Researcher: The target is a Peptidase C39 family protein from Chloroflexota, possibly one domain of a longer chain. C39 peptidases are cysteine proteases. The binder is a 72-residue minibinder.
Target sequence: MPTWLPVPHLKQLADGYCLPACVQMVLAFWGIKQGQTEIARQLQTIPGAGTPGSRLRLLASSTLNVTYQEAELVDLQAALAAGVPPIVLVHTAELPYWQMSFAHAVVLVGLDAETAVLHDPAWDTAAVRVPLSDFLLAWDEMVNLCALIQKK
Starting binder sequence: NKNEILSKEEALKIMKKKFAKYGFLSDIKDEEKKEKIYEEIYEALLEEYAEDGKVTEDSIDKLVKDWSKALR

Here is the predicted structure of the unmutated complex.
């Protein structure tokens, strides 16, 4: 059964802010209101250059659980079924709606046998649908890395 | 790898060459914008990777390992 999570879509403030924007969307899903600039400061984002994915671990606290690790498709399915929207690392070269090629982060909000539904912080349009095969290739280029952020 | 201490100019040259192998910032055509980004990355090199303010090729290798796949 495909699962669709009602994650708010929020656009990145500038080039290099995809990861802060993805965190902002997931925190908002949990009812936590935090500005994207402050999240970028916590992640040590360099404007224009971006953020290494491992910096997500800096967000762990007494109130937040954060995992950042390699996963399998079944783990993404399980996270969505449990009501936890993953942040997934993708290479944009494999995504059909991108014209540019670089390392990027998106929020996975839905998944079924044929389709992945993404909140891409670089685009105004929420819930971009891509073929599952394209998503899996894009994710594999980033070593199937994903993060789960949850309230403690 | 060499432990020779590098000037800022030398470090930027080596850093840009190493990042280019990964296609880092290849999507940015504005050379002035790209240079500004590299200046900020150099500040991170000094602050986070250099030992006692001393920049070496080893420091640059550690920086590039972390930042070559930075998410944008």
């Amino acid at each position: 059964m495909p699962t669709w999570l009602p994650v708010p879509h929020l656009k990145q403030l500038a080039d290099g802010y995809c990861l802060p924007a993805c965190v902002q969307m997931v925190l908002a899903f949990w009812g936590i209101k935090q500005g994207q600039t402050e999240i970028a400061r916590q992640l040590q984002t360099i404007p224009g250059a971006g953020t290494p994915g491992s910096r997500l671990r800096l967000l762990a606290s007494s109130t937040l659980n954060v995992t950042y690790q390699e996963a399998e498709l079944v783990d993404l399915q399980a996270a969505l079924a449990a009501g936890v929207p993953p942040i997934v690392l993708v290479h944009t070269a494999e995504l059909p709606y991108w014209q540019m090629s670089f390392a990027h982060a998106v929020v996975l909000v839905g998944l079924d046998a044929e389709t992945a539904v993404l909140h891409d912080p670089a685009w105004d349009t929420a819930a971009v649908r891509v073929p599952l095969s394209d998503f899996l290739l894009a994710w594999d280029e980033m070593v199937n890395l994903c993060a789960l952020i949850q309230k403690k | 790898n060499k432990n020779e201490i590098l000037s800022k100019e030398e470090a930027l040259k080596i850093m840009k060459k190493k990042f280019a192998k990964y296609g880092f910032l290849s999507d940015i055509k504005d050379e002035e914008k790209k240079e500004k980004i590299y200046e900020e990355i150099y500040e991170a090199l000094l602050e986070e990777y250099a030992e006692d303010g001393k920049v070496t090729e080893d420091s640059i290798d550690k920086l590039v390992k972390d930042w070559s796949k930075a998410l944008r």
What does the site look like?

Modeller: It is mostly greasy and shallow. One side is a target loop running from Gln44 through Ile46, Pro47, Gly48, Ala49 and Gly50 to Pro52. The other is a pocket lined by the target's Cys18, Leu19, Leu89, Ala103, His104 and Ala105. Charge is sparse: target Asp15 is negative, target Arg55 positive. The binder covers this with its second helix, the end of its third helix and its C-terminal tail. Everything here, poses and binding outcomes alike, is predicted from computer models of the two proteins together, not measured.

Researcher: The first round makes two swaps in the binder, W67F and L71R. What do the old residues do?

Modeller: Binder Trp67 lies against the target's Ile46, Ala49, Gly50, Thr51 and Pro52. Binder Leu71 fills the pocket beside target Leu19, Leu89, Ala103 and His104, and its backbone pairs with that of Thr51. With both swaps, the modelled interaction gets much weaker, so the starting design stays the parent. The model finds no reliable placement, leaving no new contacts to read. A charged arginine probably suits a greasy pocket badly, but the pair can't be separated.

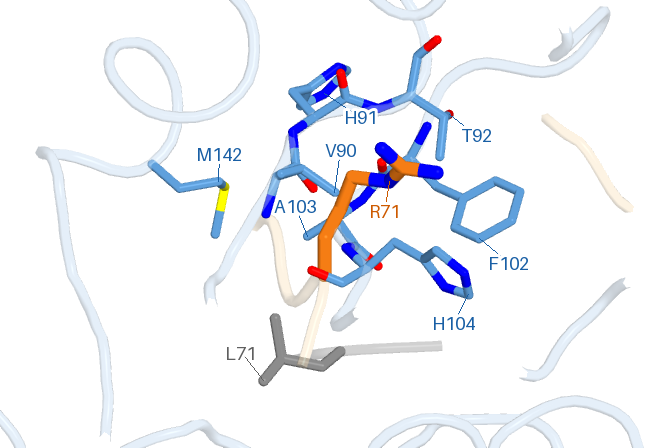
L71R on the earlier design's pose, with the old side chain gray, the new one orange, and target residues including Leu89, Ala103 and His104 blue. Throughout, dashed lines are the polar contacts of just the one model drawn; the text counts only contacts that most of the models share.

Researcher: Next is W67D alone, at that same broad contact with the target's 46–52 loop. Does an acid work there?

Modeller: The predicted binding drops sharply, and the parent is kept. Again no trustworthy pose emerges. Aspartate is small and charged, so it likely can't replace the broad aromatic surface that covered Ile46 and Pro52.

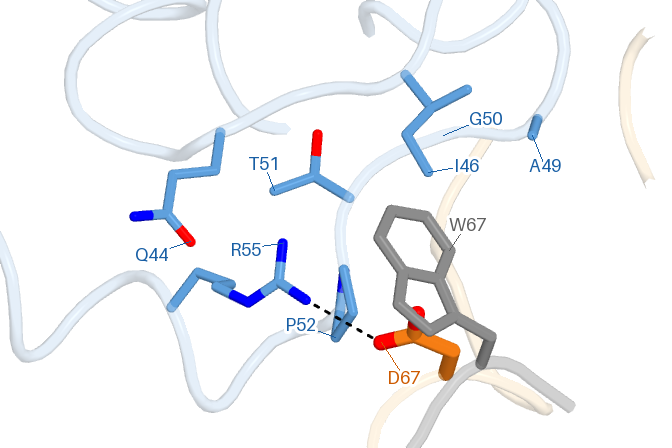
W67D beside the target's Gln44, Ile46, Ala49, Gly50, Thr51, Pro52 and Arg55.

Researcher: Now two trims together: I37V and L71V. Binder Ile37, on the second helix, rests on target Gly48 and Ala49, and Leu71 sits in the pocket as before.

Modeller: This time the modelled interaction gets stronger, and the double variant becomes the parent. Val37 keeps both its contacts. Val71 keeps the pocket and the Thr51 backbone pairing, and also reaches target Cys18 and Ala105. Nearby, binder Asp27 now meets Phe102, Lys69 meets Val143 and Ala70 meets Pro52. A compact branched side chain may simply fit the pocket better, though the two swaps share the credit for now.

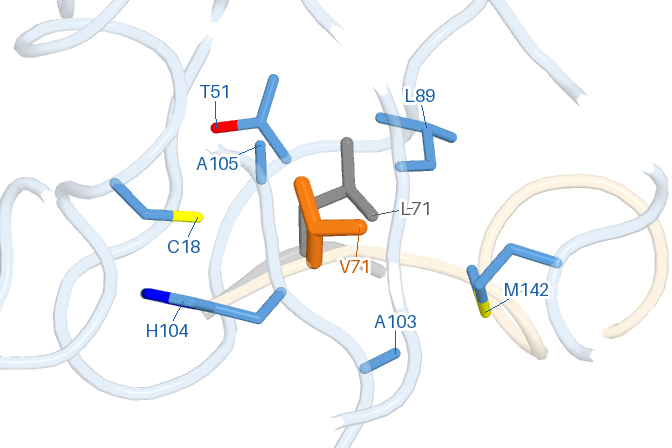
L71V in the pocket formed by target residues including Cys18, Leu89, Ala103, His104 and Ala105.

Researcher: I41L keeps the size and only moves the branch. Ile41 is on the second helix, against target Ala49. Does that matter?

Modeller: It does: binding is predicted to be stronger, and I41L joins the parent. Leu41 still touches Ala49, and binder Phe24 now reaches it too. Other contacts vanish, including Trp67 with Thr51, Lys69 with Val143 and a hydrogen bond from the Arg72 side chain to the backbone of Gly48. The tally doesn't clearly explain the gain; a slightly different fit of leucine is a guess.

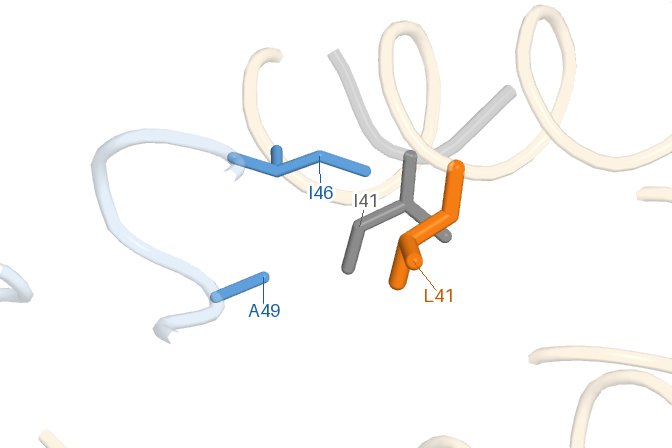
I41L next to the target's Ile46 and Ala49.

Researcher: Then D27F. Binder Asp27, in a loop, lies against target Phe102. Would an aromatic partner do more?

Modeller: The modelled interaction gets weaker, so the parent keeps its aspartate. Phe27 holds no steady contact with the target at all. Elsewhere, the salt bridge between binder Lys33 and target Asp15 disappears, and Leu41 slides from Ala49 to Ile46. The bulky ring probably finds no place here, and the lost salt bridge may add to the cost.

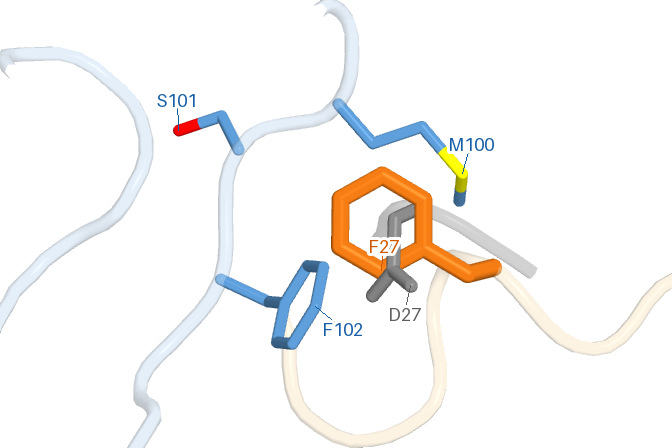
D27F near the target's Met100, Ser101 and Phe102.

Researcher: What about a gentler change there, D27E, combined with V71I in the pocket?

Modeller: The prediction again turns weaker, and the parent is unchanged. Glu27 touches target Met100 as well as Phe102, and Ile71 keeps every contact Val71 had. The losses are next door: Ala70 leaves Thr51 and Pro52, and the Arg72 backbone drops its hydrogen bond to Gln12. Either longer side chain might have nudged the tail; the pair doesn't say which.

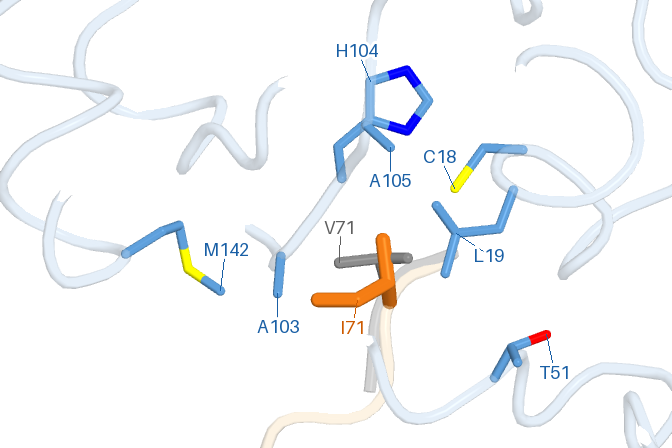
V71I with target residues including Cys18, Leu19, Thr51, Ala103, His104 and Ala105.

Researcher: V71I returns, now with W67T. In the parent, Trp67 covers target Ile46, Ala49, Gly50 and Pro52.

Modeller: Binding is predicted to be far weaker, and the parent stands. Thr67 touches only Ala49. Val37 lets go of Gly48 and Ala49, and the Lys33–Asp15 salt bridge is lost. V71I was also in the previous round, where the fall was smaller, so losing the large aromatic is the likelier cause, though not a proven one.

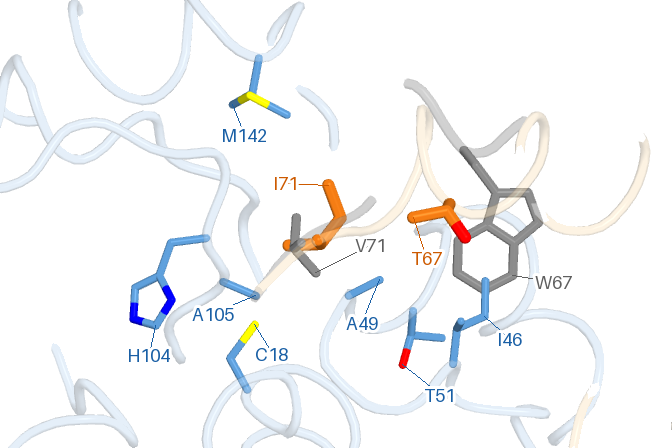
W67T and V71I, with target residues including Ile46, Ala49, Thr51, His104 and Ala105.

Researcher: A11S and V71P come next. Does Ala11 touch the target?

Modeller: No, Ala11 is on the first helix, away from the interface, so Val71 is the one with contacts to lose. The modelled interaction barely moves, and the parent is kept. Ser11 touches nothing either. Pro71 gives up Cys18 and Ala103 but holds Leu19, Leu89, His104, Ala105 and the backbone pairing with Thr51. Proline is also compact and nonpolar, which may be why the pocket tolerates it.

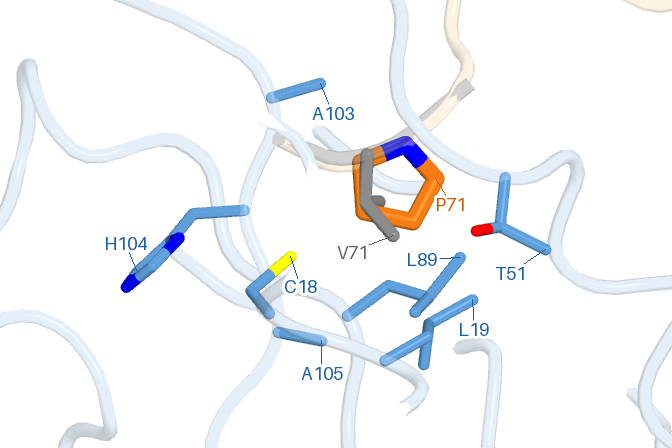
V71P among the target's Cys18, Leu19, Thr51, Leu89, Ala103, His104 and Ala105.

Researcher: R72M changes the binder's last residue. What does the arginine hold?

Modeller: Its backbone bonds to target Gln12 and pairs with Ala103, while the residue lies against Gly16, Ala49 and Phe102. After the swap, the modelled interaction weakens greatly, and Arg72 stays in the parent. Yet Met72 retains all those contacts and adds Asp15 and a backbone pairing with Gly16. What goes is the Lys33–Asp15 salt bridge, along with the contacts of Val37 and Leu41 to Ala49. Methionine lacks arginine's positive charge, which may matter, but the local contacts don't show how.

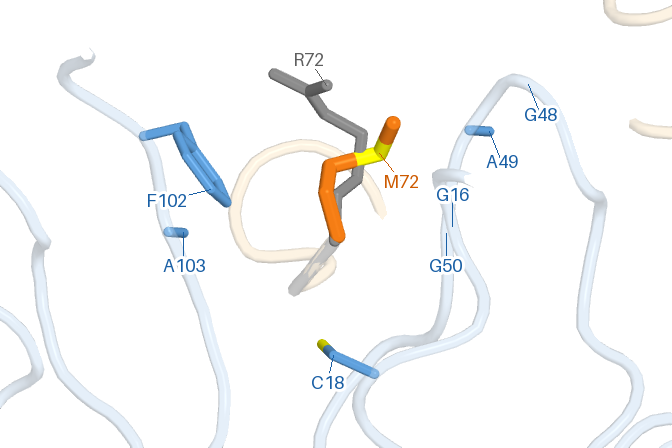
R72M near target residues including Gly16, Gly48, Ala49, Phe102 and Ala103.

Researcher: V37I puts the original isoleucine back on its own, over target Gly48 and Ala49. Is anything lost?

Modeller: Very little: the prediction stays about level, and the parent keeps valine. Ile37 touches the same two residues, while Phe24 loses Ala49 and Trp67 regains Thr51. Both side chains are branched and greasy, so the site seems to accept either. That hints that L71V did more of the work in the earlier paired round, although the background has changed since.

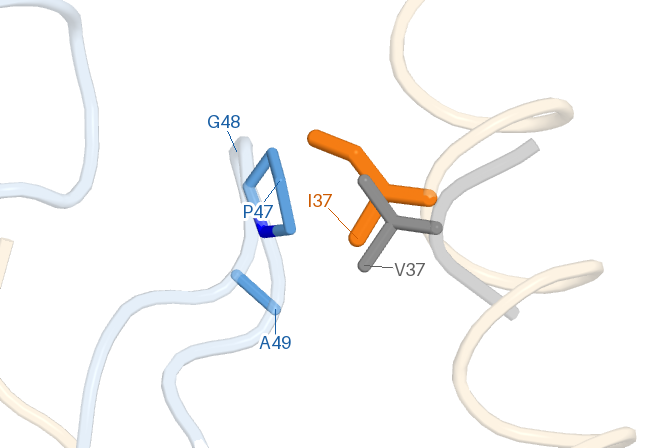
V37I over the target's Pro47, Gly48 and Ala49.

Researcher: E40I swaps a charged residue for a greasy one. Glu40 leans on target Ile46, so does isoleucine suit it better?

Modeller: No, the modelled interaction gets weaker, and the parent keeps Glu40. Ile40 still rests on Ile46. The only other shifts are the two seen with V37I, where they cost almost nothing. The contacts therefore don't explain the drop; the lost negative charge is one possibility.

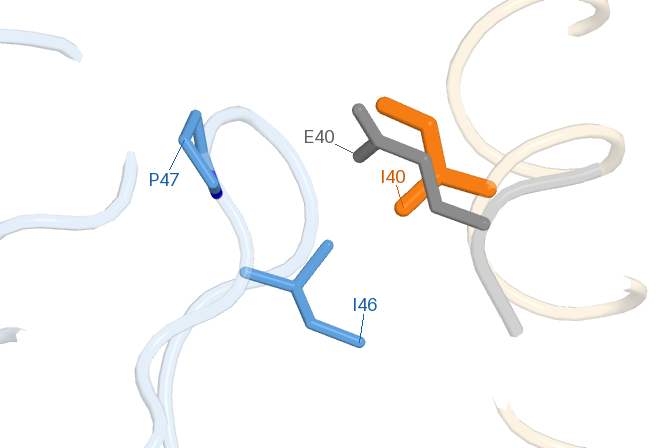
E40I beside the target's Ile46 and Pro47.

Researcher: K69P and V71M both alter the tail. Is Lys69 doing much?

Modeller: It only grazes target Ala103, Glu141, Met142 and Val143, whereas Val71 is deep in its pocket contacts. Together the swaps make predicted binding much weaker, and neither is adopted. Pro69 grazes just Ala103 and Met142. Met71 loses Cys18 and Ala105, picks up Met142 and keeps the Thr51 pairing. Methionine is longer than valine and may fit the pocket less well, but the loss of the lysine could be equally to blame.

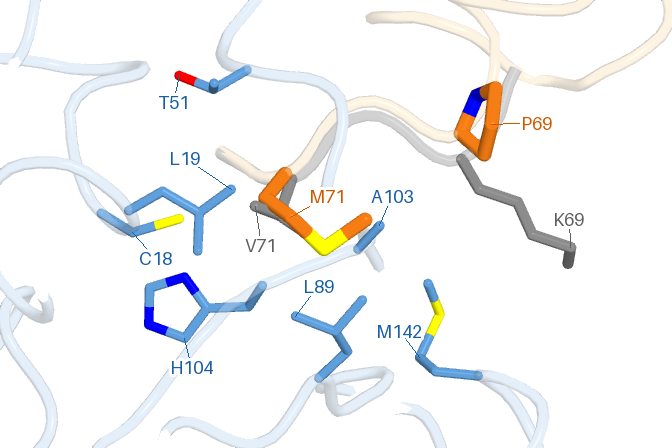
K69P and V71M, with target residues including Cys18, Leu19, Leu89, Ala103, His104 and Met142.

Researcher: F24W with L25F enlarges two neighbours in a binder loop. Phe24 sits on target Ala49; Leu25 only brushes Gly48.

Modeller: The modelled interaction becomes far weaker, so the parent is untouched. The roles swap: Phe25 takes over Ala49, and Trp24 merely brushes it. Ala70 also loses Thr51. Two larger aromatics probably crowd this small patch, though which one hurts more is unknown.

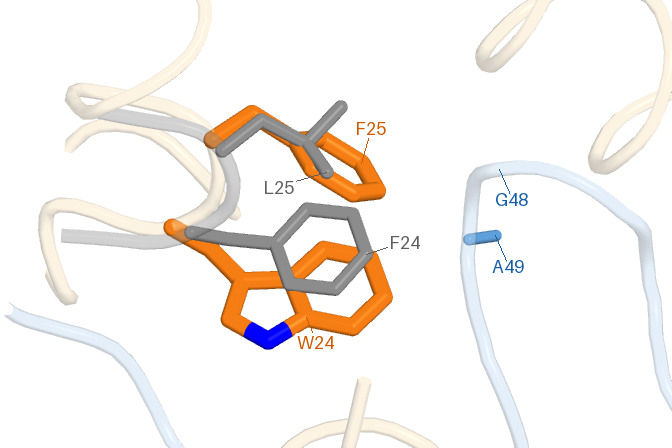
F24W and L25F over the target's Gly48 and Ala49.

Researcher: E48Y and A70E, then. Glu48 forms a salt bridge with target Arg55, and Ala70 nestles against Thr51 and Pro52.

Modeller: Predicted binding falls a long way, and the parent carries on. No dependable pose remains to inspect. One swap removes a negative charge facing Arg55, and the other puts a larger, charged side chain where alanine fitted closely. Either could be harmful, and the round can't tell them apart.

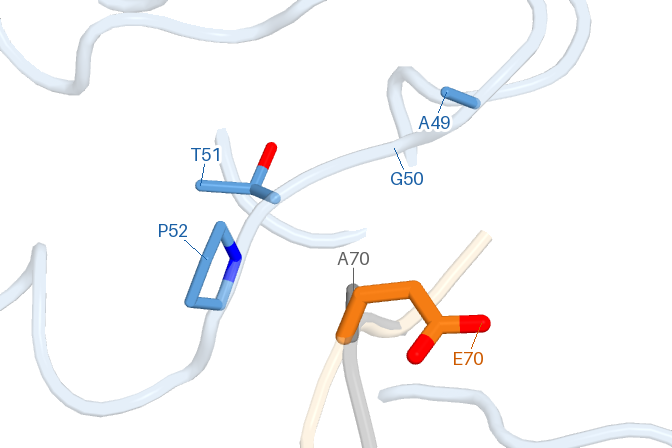
A70E near the target's Ala49, Gly50, Thr51 and Pro52.

Researcher: F24T and R72Q remove the aromatic over Ala49 and the tail's arginine. Can glutamine's hydrogen bonding compensate?

Modeller: Not according to the model, which gives a much weaker interaction; the parent stays. Gln72 actually gains bonds: backbone pairings with target Gly16, Tyr17 and Cys18, plus a side-chain bond to the backbone of Ala49. But Thr24 touches nothing steadily, and the Lys33–Asp15 salt bridge is gone. As with R72M, position 72 has lost its positive charge, which may count for more than the added bonds.

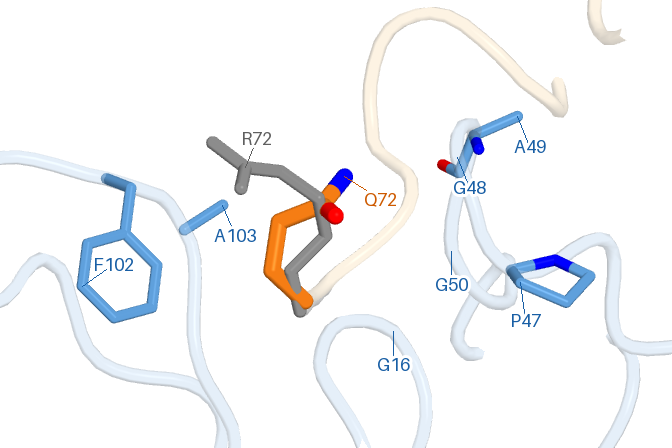
R72Q with target residues including Gly16, Gly48, Ala49, Phe102 and Ala103.

Researcher: Phe24 is changed again in F24Q, alongside V37T. Both old residues touch target Ala49, and Val37 also touches Gly48.

Modeller: The pair comes out weaker, so neither swap is kept. Thr37 holds both of its contacts, while Gln24 only skims Ala49. Leu25 moves onto Ala49 and Ile28 onto Gly48, without rescuing the prediction. Both swaps add polarity to a greasy patch, a plausible but shared cause.

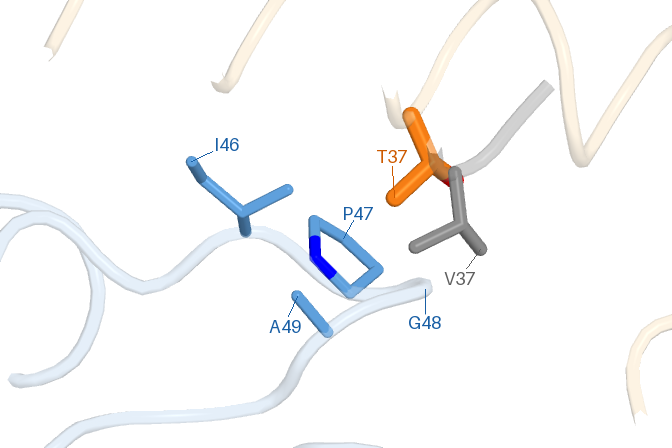
V37T against the target's Ile46, Pro47, Gly48 and Ala49.

Researcher: W67Y returns to the broad contact on Ile46, Ala49, Gly50 and Pro52. Tyrosine is aromatic but smaller, with a hydroxyl. What happens?

Modeller: The modelled interaction gets far stronger, and W67Y enters the parent. Tyr67 keeps Ile46 and Pro52, gives up Ala49 and Gly50, and its side chain hydrogen-bonds to the backbone of target Gln44. Leu41 and Ala44 now reach Ile46, and Glu40 shifts to Pro47. The Glu48–Arg55 salt bridge is lost, evidently without spoiling the result. Tyrosine's mix of aromatic surface and polar group is the likely advantage.

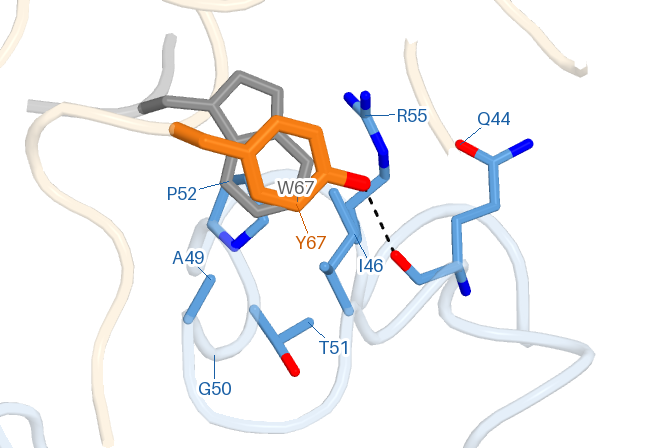
W67Y with target residues including Gln44, Ile46, Ala49, Gly50 and Pro52.

Researcher: On that parent, K69T and A70H. Lys69 grazes target Met142, and Ala70 is tucked against Gly50, Thr51 and Pro52.

Modeller: The prediction gets much weaker, and the parent is retained. Thr69 and His70 each graze several target residues, including Thr51, Pro52 and Met142, but neither settles firmly. Histidine is probably too bulky for alanine's snug spot, though losing Lys69 may contribute.

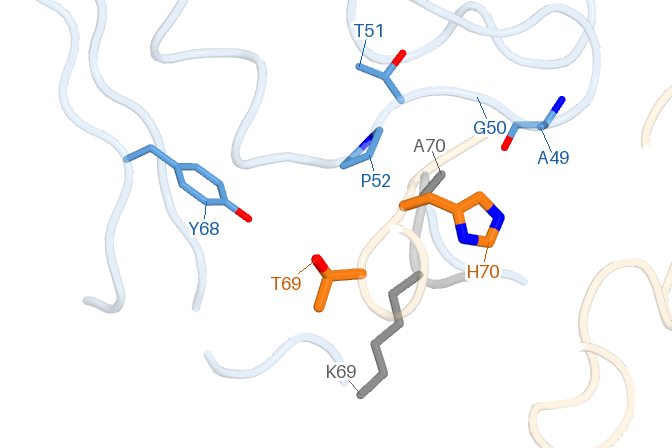
K69T and A70H near the target's Ala49, Gly50, Thr51, Pro52 and Tyr68.

Researcher: So which design is best overall?

Modeller: The parent from the W67Y round, carrying I37V, I41L, W67Y and L71V. Its interaction is predicted to be far stronger than the starting design's, with a confident modelled interface. There, target Arg55 is met by a salt bridge from binder Asp66 and a hydrogen bond from Tyr49.
Final binder sequence: NKNEILSKEEALKIMKKKFAKYGFLSDIKDEEKKEKVYEELYEALLEEYAEDGKVTEDSIDKLVKDYSKAVR

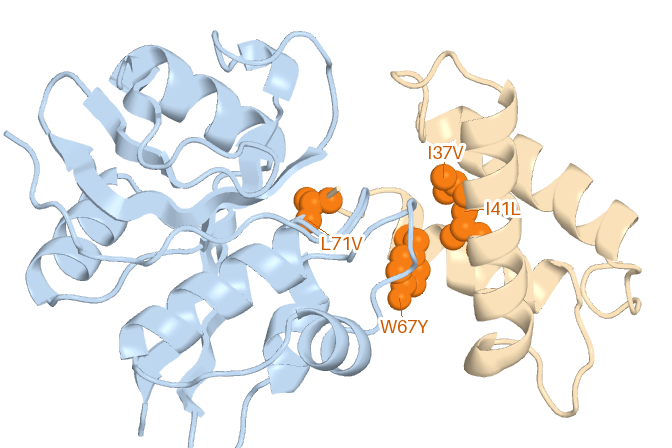
The whole final complex, target pale blue and binder pale orange, with the side chains that differ from the start as orange spheres.

Researcher: What does this target want from a binder?

Modeller: The predictions favor an aromatic residue with a polar group at binder position 67: tyrosine does best, tryptophan serves, and aspartate fails, as does threonine in its pair. Position 71 favors a compact, nonpolar side chain in the pocket. Valine is the best choice so far and proline looks tolerable, while arginine, methionine and isoleucine appear only in losing pairs. Position 72 should stay arginine, since both replacements lose heavily, one of them on its own.

On the second helix, Val or Ile at 37 and Leu at 41 suit the Gly48–Ala49 surface, and Glu40 is better kept than made greasy. Lys33 offers a charge partner for target Asp15. In the loop before that helix, Asp27 is preferred to phenylalanine, and Phe24 looks worth keeping, though its replacements were always tested alongside other swaps. The same doubt applies to keeping Ala70 small and Lys69 in place.

The things to avoid are charge against the greasy loop and pocket, extra bulk where the fit is close, and loss of the tail's arginine. Counting contacts is not enough either: R72M and R72Q both add some, yet are predicted to bind much more weakly.